The target was the FAD-binding FR-type domain of the ferredoxin--NAD(P)(+) reductase CarAd from Metapseudomonas resinovorans.

Target sequence: ISRMEAEVVEVRALTHDLLSVRLRTDGPANFLPGQFCLVEAEQLPGVVRAYSMANLKNPEGIWEFYIKRVPTGRFSPWLFENRKEGARLFLTGPMGTSFFR

Starting antibody Fv, numbered sequentially along each chain: VH: DVQLQESGPSLVKPSQTLSLTCSVTGDSSTRSSWSWIRKFPGNRLEYMGYVYYNGETGYNPSLKSRISITRDTSKNQYYLDLNSVTTEDTATYYCANRRLEYWGQGTLVTVSA VL: DIVLTQSPATLSVTPGNSVSLSCRASQSVSNFLHWYQQKSHESPRLLIKYARISVSGIPSRFRGRGRGTRFRLSINSVETEDFGMYFCQQSSRSIYTFGGGTKLEIK

Every structure and every effect on binding described here was computed rather than measured.

The first mutant combined VH R31Y and R98Q with VL S92G and Y96I. VH Arg31 had hydrogen-bonded to target Ser2, VH Arg98 to the backbone of target Asp26, and VL Tyr96 to target Arg24, while VL Ser92 only grazed target Glu60. Predicted binding was sharply reduced, and the starting design remained the running best. No reliable pose emerged, perhaps because several polar anchors were disturbed at once.

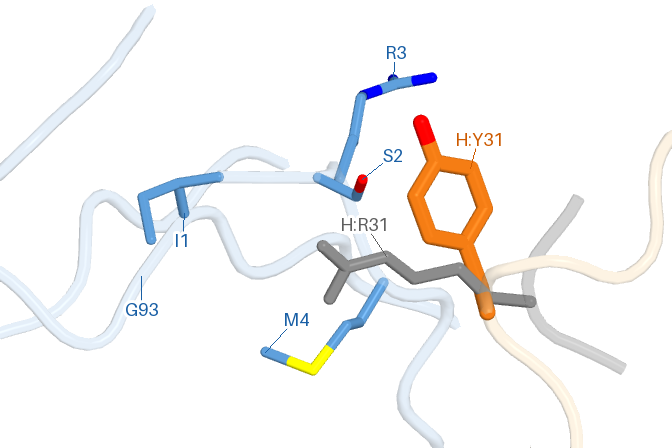
VH R31Y near target Ser2, Arg3 and Met4, with the old side chain gray, the new one orange and target residues blue. Each close-up shows one of several predicted models, with close polar atoms joined by dashes; the text goes by what most predictions agree on, which may be fewer bonds.

Next came VH S32T, Y52D, N54D and E56D. Of the original residues, only Tyr52 had made substantial contact, lying against target Asp26, Gly27 and Pro28. The result was a large reduction in predicted binding, with no dependable pose. Trading an aromatic ring for extra negative charge near target Asp26 was a plausible cause.

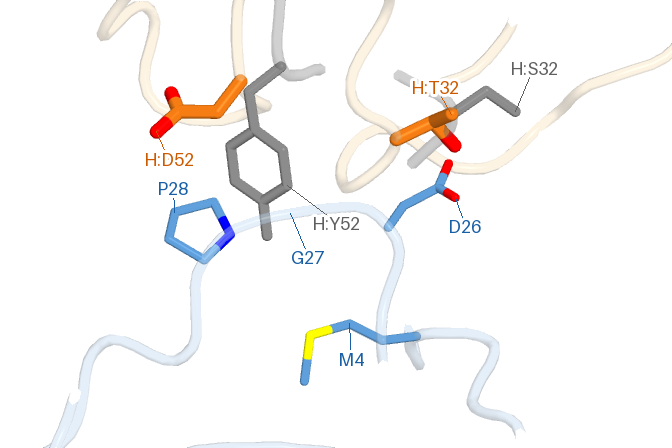
VH Y52D and S32T beside target Asp26, Gly27 and Pro28.

VL F32W and Y96D changed a ring resting on target Val9 and Ile62, along with the tyrosine bonded to target Arg24. Here too, predicted binding was greatly reduced. The model could not place the antibody with confidence, so crowding by the larger tryptophan was only a guess.

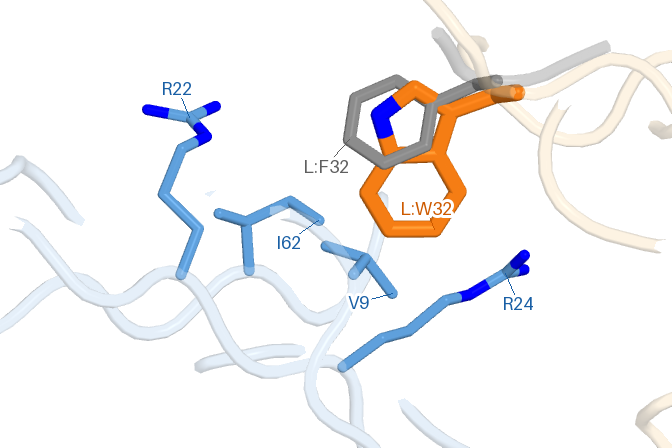
VL F32W among target Val9, Arg22, Arg24 and Ile62.

Another mutant joined VH T30P, R31Y and E101Q to VL I53L. VH Thr30 had no stable contact, VH Arg31 lay on target Ser2 and Met4, VH Glu101 sat near the like-charged target Glu7, and VL Ile53 touched target Glu85 and Gly86. Predicted binding improved, making this the running best. VH Tyr31 kept the packing and the hydrogen bond to the Ser2 backbone, VH Pro30 brushed Ser2, and VL Leu53 still met Glu85. Neutral VH Gln101 probably relieved repulsion, although no substitution could be credited alone. R31Y was evidently tolerable in this company.

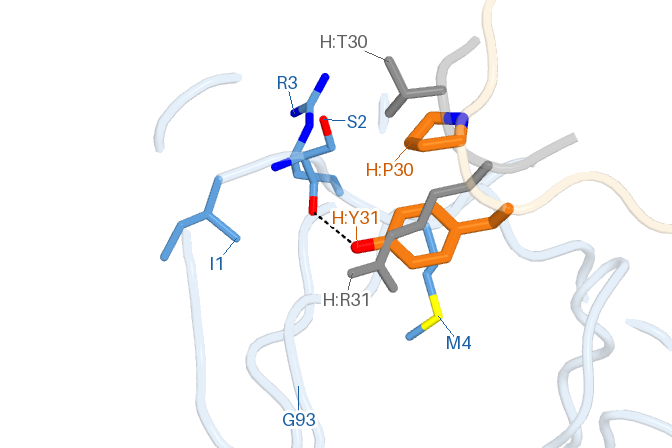
VH R31Y and T30P next to target Ser2, Arg3 and Met4.

On that new background, VL Y50M and R93K replaced a CDR-L2 tyrosine that covered target Val9 and hydrogen-bonded to target Arg24, and an arginine that skimmed target Glu60. The pair reduced predicted binding and was dropped. VL Lys93 stayed peripheral, while VL Met50 reached only Val9. Losing the ring and hydroxyl that engaged Arg24 seemed the likelier cost.

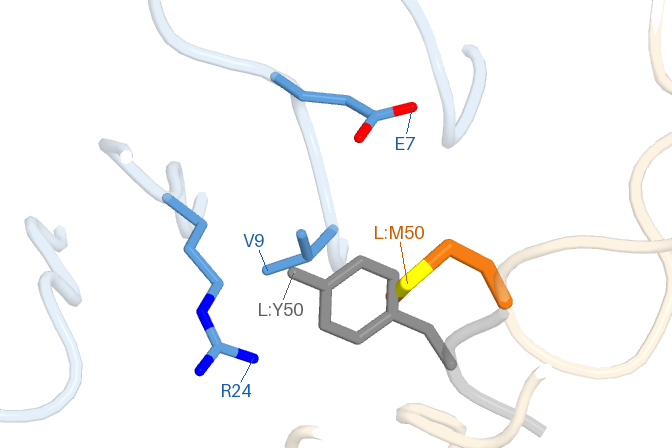
VL Y50M with target Glu7, Val9 and Arg24.

VH E56R was then paired with VL S91R. The glutamate had scarcely reached target Asn30, whereas the serine hydrogen-bonded to target Arg24. Predicted binding was reduced by a wide margin, and no convincing complex formed. A long, positive side chain at VL 91 may have crowded and repelled Arg24.

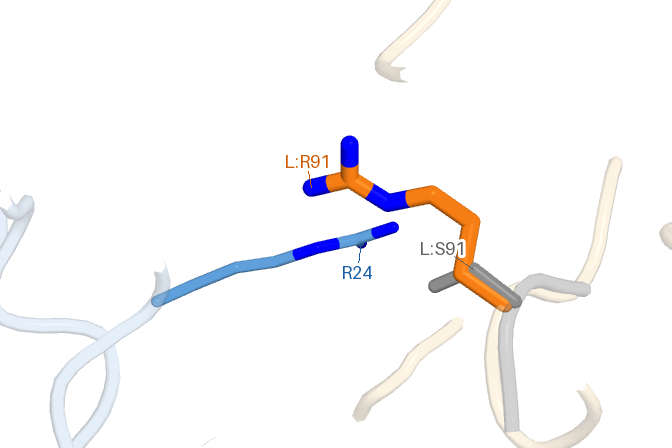
VL S91R beside target Arg24, with the mutant laid onto the earlier design's pose.

VL Y50V and S91D altered two hydrogen-bond partners of target Arg24 together. Relative to the running best, predicted binding was reduced. VL Asp91 did form a salt bridge with Arg24, but VL Val50 touched only target Val9. As with methionine, the missing tyrosine contacts may have outweighed any gain.

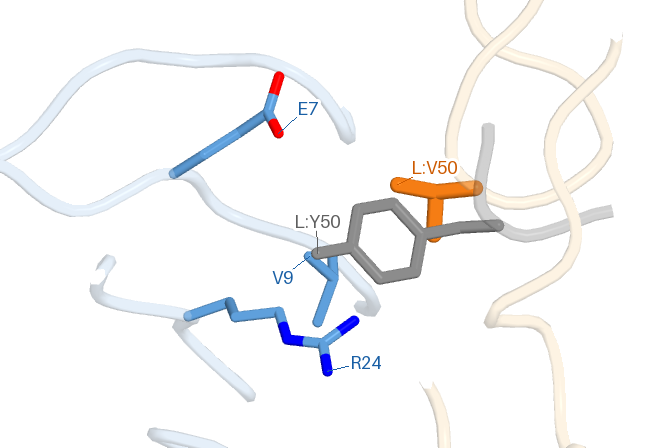
VL Y50V facing target Glu7, Val9 and Arg24.

In VL L53R and S92N, the leucine had leaned on target Glu85 and the serine had been at the fringe of target Glu60. This mutant also showed reduced predicted binding. Yet VL Arg53 gained a salt bridge to target Glu7 and a hydrogen bond to the backbone of target Val8. Hydrogen bonds from VH Tyr31 and VL Tyr96 disappeared, but the contacts gave no clear explanation.

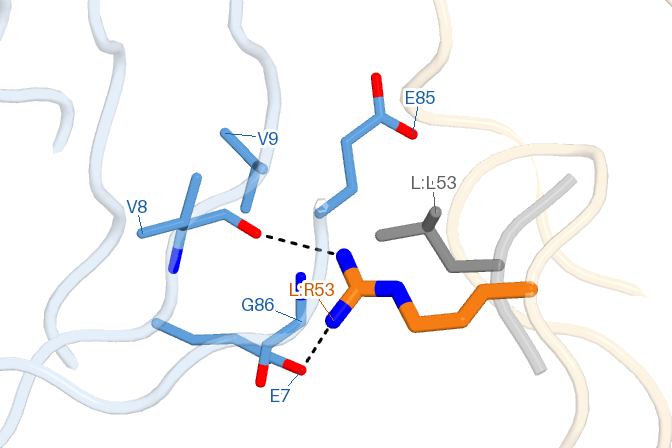
VL L53R among target Glu7, Val8, Val9, Glu85 and Gly86.

VH Y53R and VL Y50P removed two tyrosines, the first lying on target Gly27 and Pro28, the second on target Val9 and Arg24. A steep reduction in predicted binding followed. No trustworthy pose was found; two aromatic surfaces were gone, and proline may also have distorted CDR-L2.

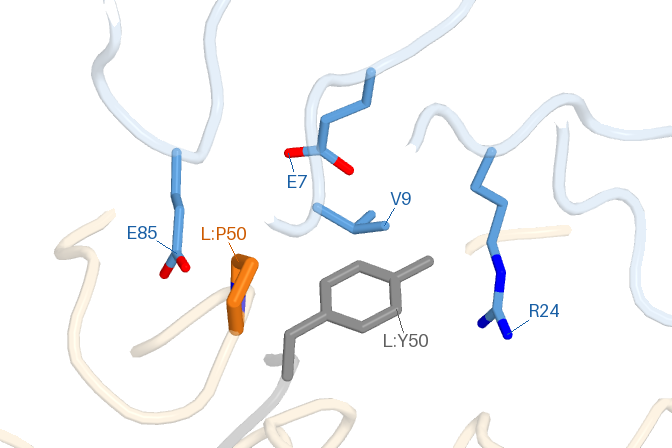
VL Y50P near target Glu7, Val9, Arg24 and Glu85.

The next mutant carried VH Y31S and Y52D plus two reversions, VH Q101E and VL L53I. VH Tyr31 had covered target Ser2 and Met4, and VH Tyr52 target Gly27, Pro28 and Pro59. VH Gln101 had no lasting contact, and VL Leu53 touched target Glu85. Predicted binding was reduced. VH Ser31 hardly reached the target, VH Asp52 lost contact, and VH Glu101 again sat near target Glu7. Lost packing and restored repulsion could both have contributed.

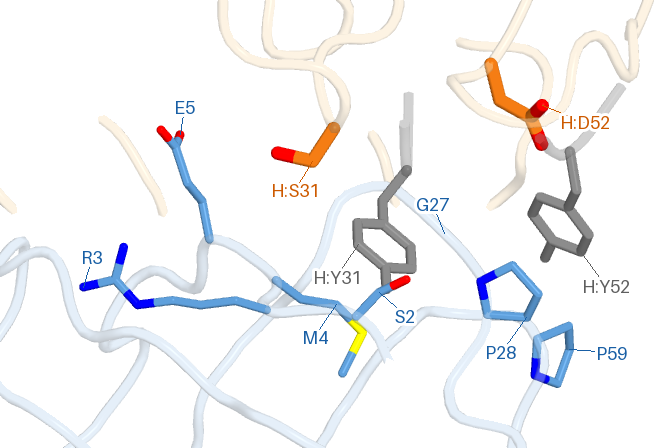
VH Y31S and Y52D with target Ser2, Met4, Gly27, Pro28 and Pro59.

VH S33P and R99K followed. The backbone of Ser33 had hydrogen-bonded to target Asp26, and Arg99 in CDR-H3 had formed salt bridges with both Asp26 and target Glu7. Together they reduced predicted binding drastically, leaving no credible pose. Proline has no backbone NH to donate, and lysine spans two carboxylates less readily than arginine, so either could have been responsible.

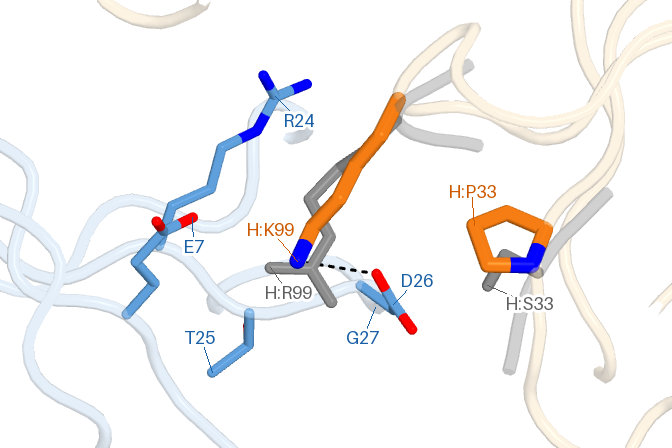
VH R99K and S33P around target Glu7, Arg24 and Asp26.

VH Y31L and VL S94T changed the tyrosine over target Ser2 and Met4 and a serine that contacted target Pro59 and Glu60. With these, predicted binding was improved, and the mutant became the running best. VH Leu31 nestled against target Arg3, Met4, Glu5 and Phe90, while VL Thr94 stayed on Pro59. Better nonpolar packing may have compensated for several lost hydrogen bonds, including the one from VL Tyr96 to target Arg24.

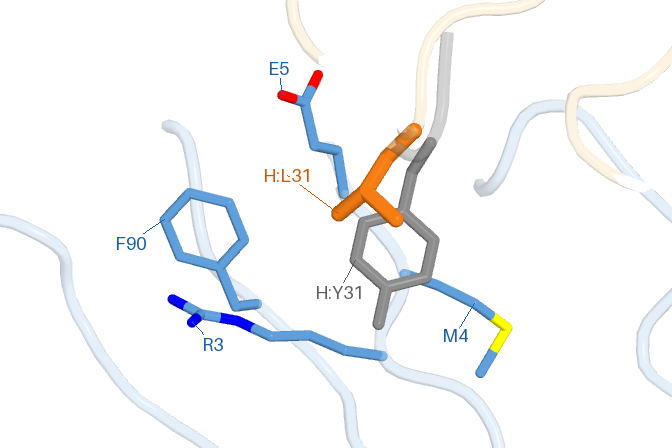
VH Y31L against target Arg3, Met4, Glu5 and Phe90, with the old binder laid onto the new pose.

From there, VH Y52N and VL S91W replaced the ring along target Asp26, Gly27 and Pro28 and the serine bonded to target Arg24. The combination reduced predicted binding and was set aside. VH Asn52 bonded to the Asp26 backbone but gave up the packing, and VL Trp91 lay against Arg24 without hydrogen bonds. Each site seemed to have lost the chemistry that suited it.

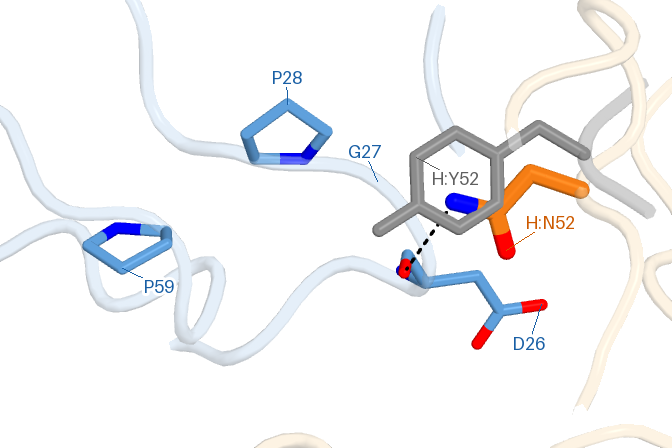
VH Y52N alongside target Asp26, Gly27, Pro28 and Pro59.

VH L31F came with VL S30E. The leucine had occupied the patch around target Met4, and the CDR-L1 serine had only just reached target Arg22. Predicted binding improved, and both substitutions entered the running best. VH Phe31 lay across target Ser2, Arg3 and Met4, while VL Glu30 formed a salt bridge with Arg22. VH Arg99 also regained its bridge to target Glu7. Both charge pairing and ring packing plausibly helped.

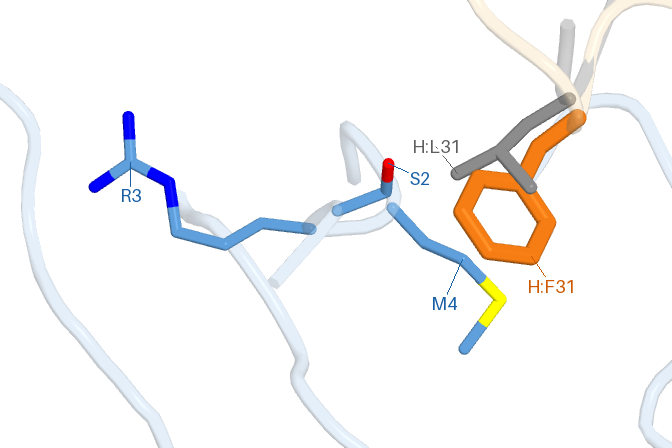
VH L31F over target Ser2, Arg3 and Met4, with the old binder laid onto the new pose.

VH Y52D was combined with VL T94G. The tyrosine had rested on target Gly27 and Pro28 and bonded to the backbone of target Pro59, and the threonine had touched Pro59 and target Glu60. The outcome was reduced predicted binding. VH Asp52 retained only Pro28 and VL Gly94 barely reached Glu60, suggesting that the smaller residues left these loops poorly covered.

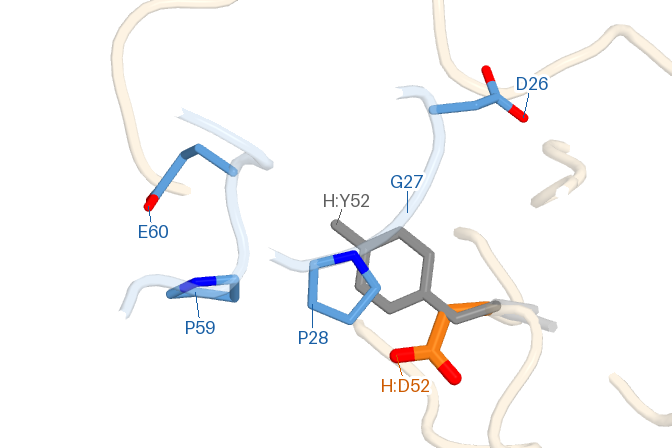
VH Y52D near target Asp26, Gly27, Pro28, Pro59 and Glu60.

The best design overall carried VH T30P, R31F and E101Q with VL S30E, I53L and S94T. Its modelled interface was confident, and its predicted binding was much improved over the start.

Its sequence: VH: DVQLQESGPSLVKPSQTLSLTCSVTGDSSPFSSWSWIRKFPGNRLEYMGYVYYNGETGYNPSLKSRISITRDTSKNQYYLDLNSVTTEDTATYYCANRRLQYWGQGTLVTVSA VL: DIVLTQSPATLSVTPGNSVSLSCRASQSVENFLHWYQQKSHESPRLLIKYARLSVSGIPSRFRGRGRGTRFRLSINSVETEDFGMYFCQQSSRTIYTFGGGTKLEIK

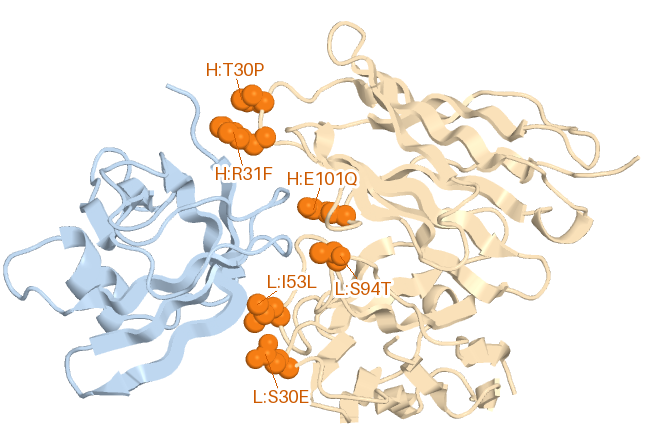
The whole final complex, with the target pale blue, the binder pale orange and side chains that differ from the start as orange spheres.

The predictions favored a large, mostly nonpolar residue at VH 31 over target Met4, and tyrosines at VH 52 on target Gly27 and Pro28 and at VL 50 on target Val9 and Arg24. Arg24 was also served by VL Phe32 and the small, hydrogen-bonding VL Ser91. Around them, the favored design matched charges: VH Arg99 with target Glu7 and Asp26, VL Glu30 with target Arg22, and VL Lys49, Arg52 and Arg67 with target Glu7, Glu85 and Glu10, respectively. VH 101 was neutral.

Since substitutions always came in groups, these preferences remained inferences. The predictions argued against giving up either tyrosine, putting bulk at VL 91, disturbing the VH residues that held target Asp26, or placing an acid near target Glu7. An added salt bridge did not by itself ensure better predicted binding.